User: A proline in a loop of peptide-methionine (R)-S-oxide reductase sits among several side chains of a nanobody designed against it.

The target sequence is: MAGINKSDEEWRAVLTKEQFRVLRQKGTEAPGTGEYDHHFANGVYTCAACDAPLYKSDTKFDSGCGWPAFFDAIPGAIKRNEDFSYGVIRTEIVCTNCGGHLGHVFKGESITAKYATHERHCVNSISLKFNQ

The starting nanobody is: QVQLQESGGGLVQAGGSLRLSCAASGSTSGIDYMGWYRQAPGKEREFVAAILSNTLIVYRDSVKGRFTISRDNAKNTVYLQMNSLKPEDTAVYYCAAQQRLGTRFSDYWGQGTQVTVSS

How should I read comparisons between its mutants?

Advisor: Every structure and outcome here is computed, with no experiment behind it. Each mutant is built on the current lead, initially the starting nanobody, and compared with it. Numbering runs sequentially along each chain, without an antibody scheme.

User: The binder's CDR2 Leu56 rests on target Val44 and Asn131, and its CDR3 Asp107 on that proline, Pro75. Would Leu56→Gln/Asp107→Ile hurt the binder's grip?

Advisor: Yes, predicted binding weakens greatly, and no reliable pose emerges. This pair alone cannot show which substitution is responsible.

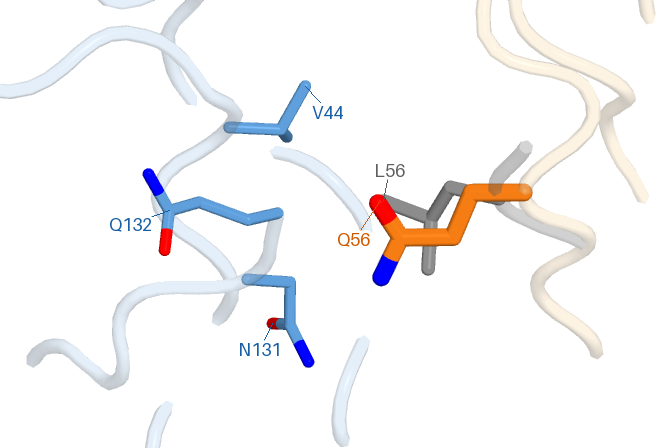
Leu56→Gln near target Val44, Asn131 and Gln132, with the old side chain gray, the new one orange and target residues blue. In every panel, a dashed line is a polar contact in that particular model; a bond that most other predictions lack is treated as absent in the text.

User: Binder Ala96 in CDR3 only grazes target Pro75. Does Ala96→Leu hurt binding?

Advisor: Yes, it is predicted to hurt badly. The nanobody cannot be placed with confidence, perhaps because leucine needs more room than this spot offers.

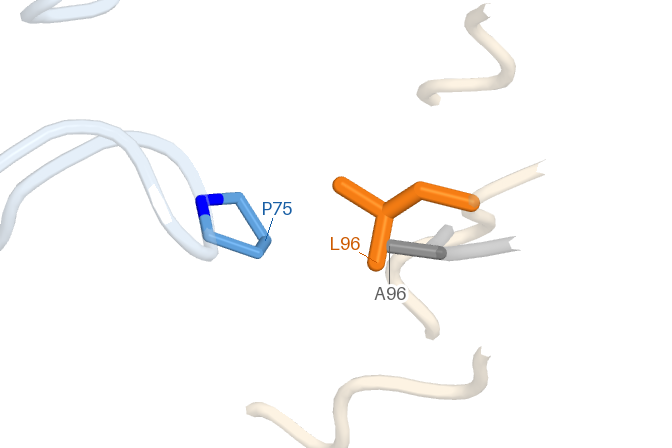
Ala96→Leu beside target Pro75.

User: If Asp107→Thr, at the binder's contact with target Pro75, were the only difference, would binding remain the same?

Advisor: No, it is expected to fall sharply, with no dependable binding arrangement. Aspartate's charge or unbranched base may matter, though its proline contact doesn't explain why.

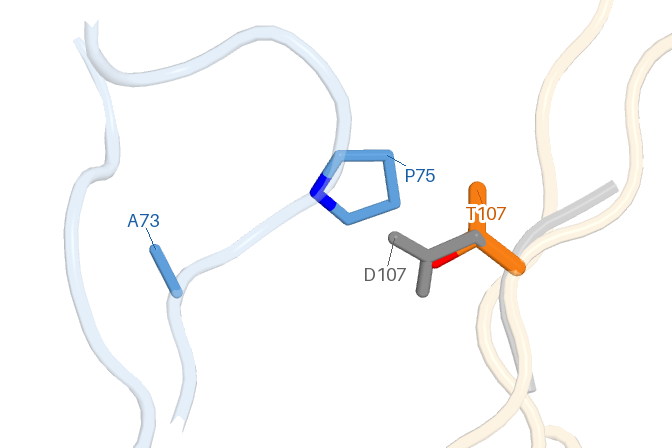
Asp107→Thr near target Ala73 and Pro75.

User: Binder Tyr33 in CDR1 lies against target Ile74 and Pro75. Does Tyr33→Arg compromise binding?

Advisor: Yes, severely in the prediction, which leaves the pose uncertain. A flexible, charged side chain is probably a poor replacement for a ring against these nonpolar residues.

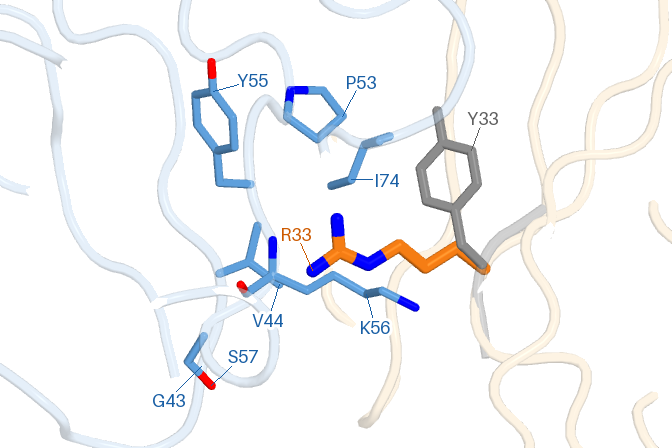
Tyr33→Arg with target Val44, Pro53, Lys56 and Ile74.

User: Would Leu56→Ile, where the binder meets target Val44 and Asn131, be a gain or a loss?

Advisor: A predicted gain, making this the current lead. Isoleucine touches target Gly43 and Gln132, while binder Phe47 gains a backbone hydrogen bond to target Asn97. Branching nearer the backbone may fit this surface better while keeping the contact hydrophobic.

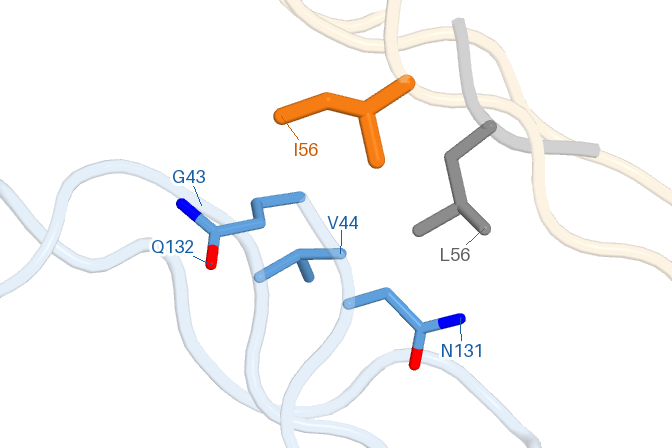
Leu56→Ile among target Gly43, Val44, Asn131 and Gln132.

User: Binder Arg100 in CDR3 leans on target Asp58 and forms a salt bridge with it. Can I order Arg100→Lys without worrying about losing binding?

Advisor: Yes, binding is expected to improve, and Lys100 joins Ile56 in the current lead. Lysine keeps the same packing and salt bridge, so the contacts don't account for the gain.

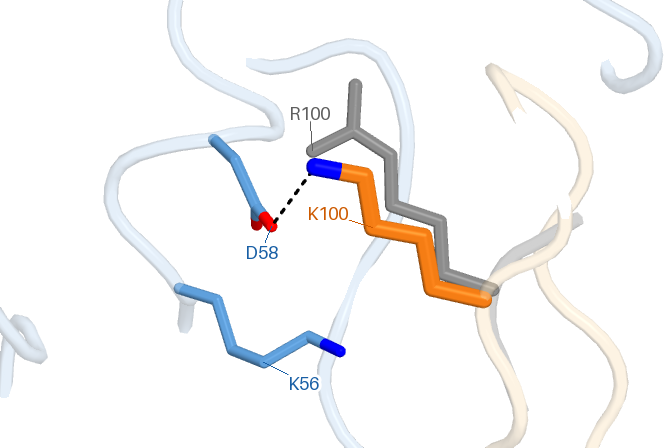
Arg100→Lys near target Lys56 and Asp58.

User: Binder Gly30 in CDR1 has no consistent target contact. Its CDR3 Gln98 hydrogen-bonds to the target's Lys56 and Ala73 backbone, and touches Pro75. Would Gly30→Asn/Gln98→Lys loosen the grip?

Advisor: Yes, modelled binding is far weaker, without a trustworthy pose. Lysine cannot accept a hydrogen bond from target Lys56 and may repel it, but losing the glycine could also contribute.

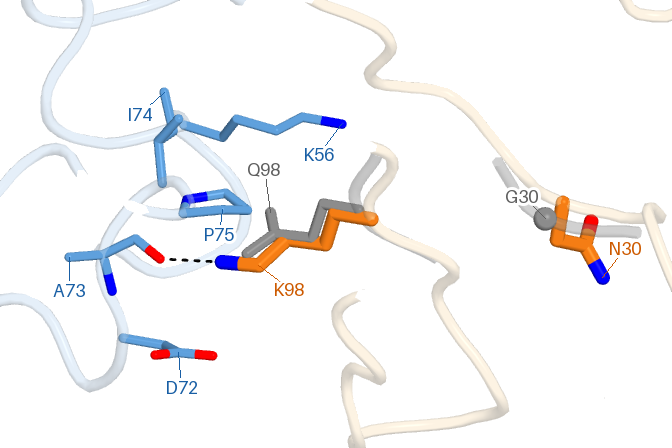
Gly30→Asn/Gln98→Lys with target Lys56, Ala73 and Pro75.

User: In the binder's CDR2, Leu52 contacts target Val44 and Lys56, while Ser53 has no regular partner on the target. Does Leu52→Val/Ser53→Leu hurt binding?

Advisor: No, it is predicted to help, and both substitutions enter the current lead. Val52 keeps the same partners and Leu53 reaches target Gly43 and Lys56, although binder Tyr33 loses a contact with target Pro53. The added nonpolar packing may help, but neither substitution can be credited alone.

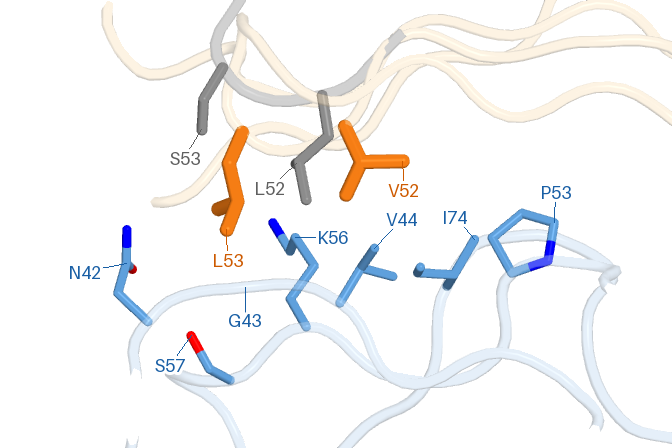
Leu52→Val/Ser53→Leu near target Gly43, Val44, Pro53 and Lys56.

User: Binder Ile56 now touches target Gly43, Val44, Asn131 and Gln132. With Ile56→Glu as the only change, would binding stay the same?

Advisor: No, computed binding drops steeply. Glutamate retains only the Val44 and Asn131 contacts, and probably pays to shed water without gaining a salt bridge.

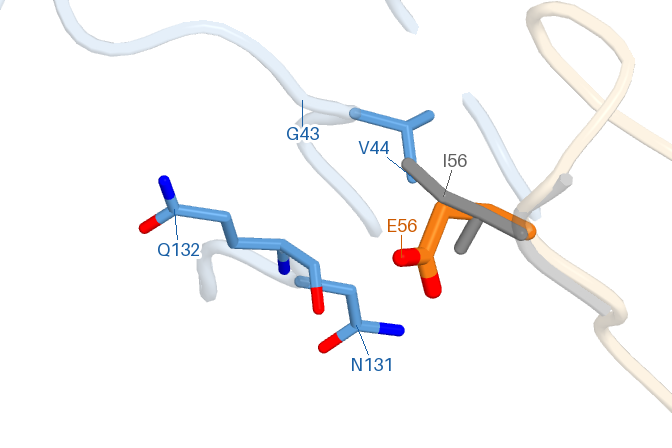
Ile56→Glu among target Gly43, Val44, Asn131 and Gln132.

User: Binder Phe105 in CDR3 nestles against target Lys56, Asp58, Thr59 and Phe71. Does Phe105→Met compromise binding?

Advisor: No, its predicted binding roughly matches the current lead, which keeps phenylalanine. Methionine trades the contact with target Asp58 for Asp72, and binder Thr103 picks up target Tyr115. A sizeable nonpolar side chain seems sufficient, even without a ring.

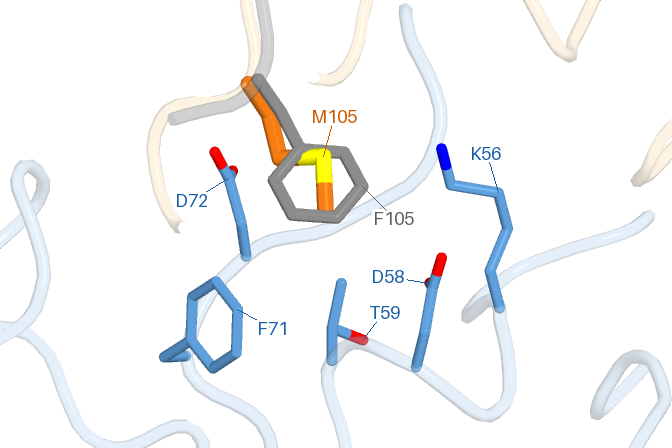
Phe105→Met with target Lys56, Asp58, Thr59, Phe71 and Asp72.

User: Would Tyr33→Phe, where the binder covers target Ile74 and Pro75, be a gain or a loss?

Advisor: Neither, by prediction, so tyrosine stays. Phenylalanine preserves both contacts, suggesting that the ring does the work and the hydroxyl adds little.

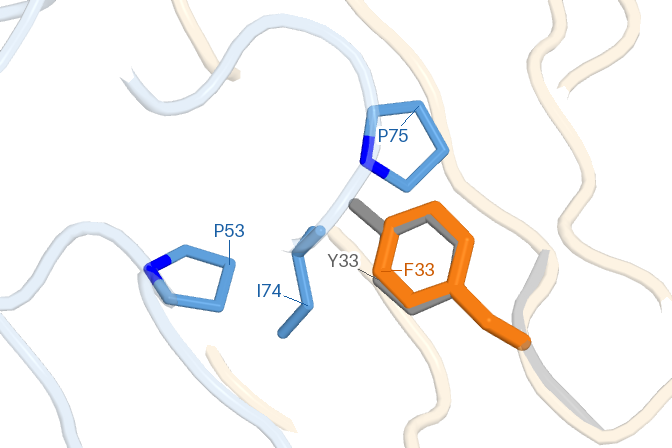
Tyr33→Phe near target Pro53, Ile74 and Pro75.

User: Binder Gln98 still links the target's Lys56, Ala73 and Pro75. Can I order Gln98→Phe without risking binding?

Advisor: No, a large drop is predicted, and no convincing pose appears. Phenylalanine is bulkier and cannot make the amide's hydrogen bonds, and either could explain the loss.

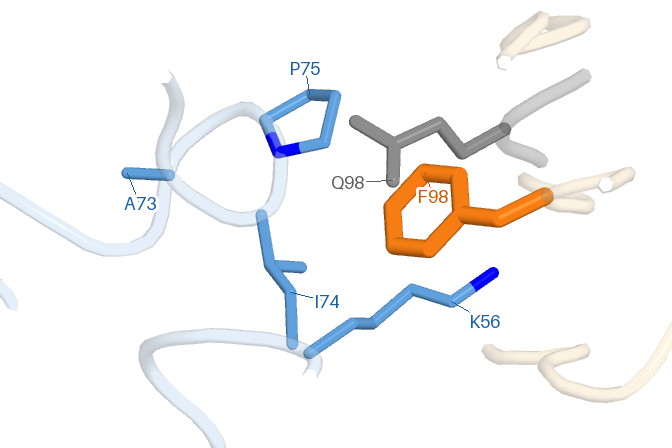
Gln98→Phe with target Lys56, Ala73, Ile74 and Pro75.

User: Binder Asp107 still sits against target Pro75. Would Asp107→Ile alone hurt the grip?

Advisor: Yes, predicted binding is much weaker, even though isoleucine also touches Pro75. As with threonine, lost charge or added branching might disturb CDR3, but the contacts leave the cause open.

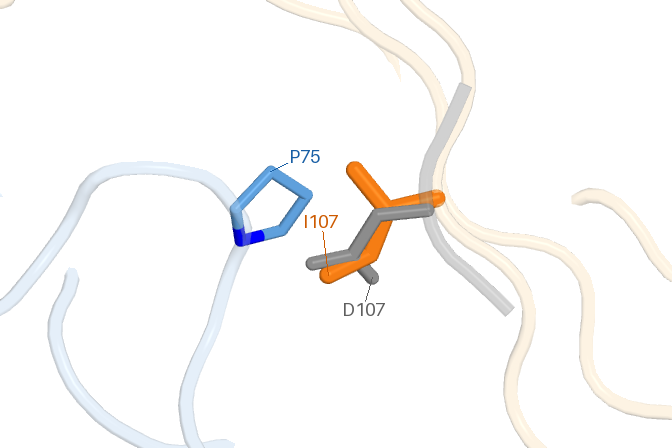
Asp107→Ile beside target Pro75.

User: Binder Leu53 rests on target Gly43 and Lys56. Does Leu53→Arg hurt binding?

Advisor: Yes, it lowers modelled binding. Arginine instead hydrogen-bonds to target Asn42 and forms a salt bridge with target Asp58, while binder Tyr33 regains target Pro53. Polar bonds compete with water and may not repay the lost leucine packing.

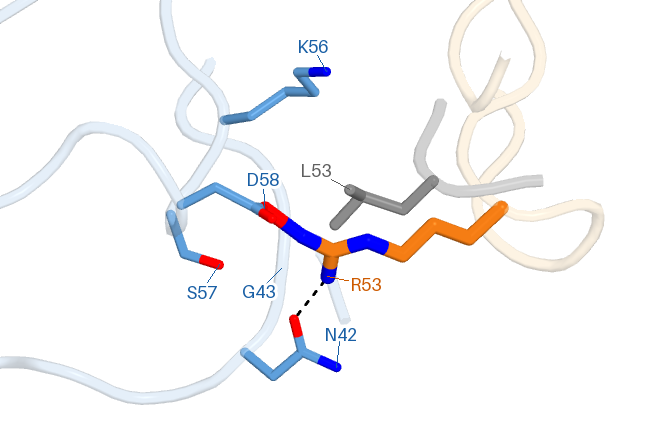
Leu53→Arg near target Asn42, Gly43, Lys56 and Asp58.

User: If the binder differed only by Phe105→Lys, replacing the ring against target Lys56, Asp58, Thr59 and Phe71, would binding hold?

Advisor: No, it is expected to decrease. Lysine forms a salt bridge with target Asp58 and touches Thr59, Phe71 and Asp72, but also lies close to target Lys56. That repulsion, which phenylalanine and methionine avoid, may outweigh the new bridge.

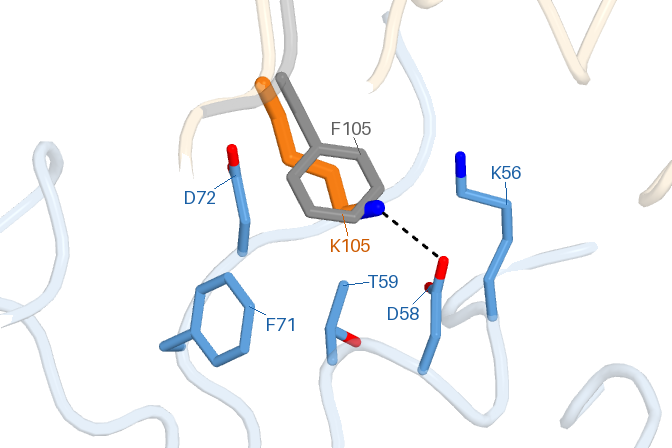
Phe105→Lys with target Lys56, Asp58, Thr59, Phe71 and Asp72.

User: Does Ile56→Gln, at the binder's contact with target Gly43, Val44, Asn131 and Gln132, compromise binding?

Advisor: Yes, the predicted loss is large, though glutamine keeps every partner except Gly43. Since neutral glutamine and charged glutamate both fare poorly, polarity is a likelier problem than charge alone.

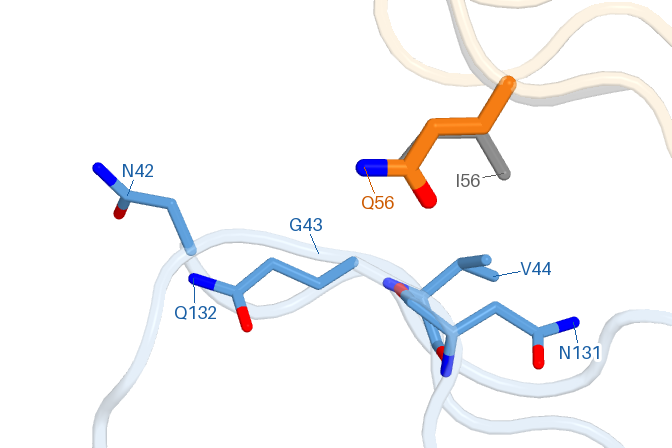
Ile56→Gln among target Gly43, Val44, Asn131 and Gln132.

User: Which design ranks highest overall?

Advisor: The one carrying Leu52→Val/Ser53→Leu/Leu56→Ile/Arg100→Lys. Its predicted binding is far better than the starting nanobody's, and its interface is modelled with confidence.

Its sequence is: QVQLQESGGGLVQAGGSLRLSCAASGSTSGIDYMGWYRQAPGKEREFVAAIVLNTIIVYRDSVKGRFTISRDNAKNTVYLQMNSLKPEDTAVYYCAAQQKLGTRFSDYWGQGTQVTVSS

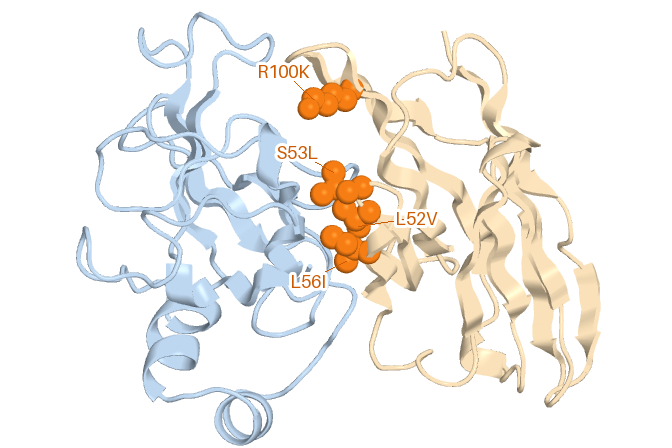
The whole final complex, with the target pale blue, the binder pale orange and side chains that differ from the start as orange spheres.

User: What does this target want from a binder?

Advisor: The predictions favor surrounding target Pro75 with an aromatic ring at binder position 33, a small Ala96, a hydrogen-bonding Gln98 and Asp107. The binder's framework Tyr37 and Trp109 also meet that proline, though no mutant tests them.

In CDR2, they favor hydrophobic side chains against target Gly43, Val44 and Lys56: valine at binder position 52 together with leucine at 53, and isoleucine at 56. In CDR3, they favor lysine at 100 opposite target Asp58, and phenylalanine or methionine at 105.

They disfavor glutamine or glutamate at binder position 56, added bulk at 96, losing the amide at 98, and threonine or isoleucine at 107. They also argue against positive charge at 33, 53 or 105, even where it buys a salt bridge.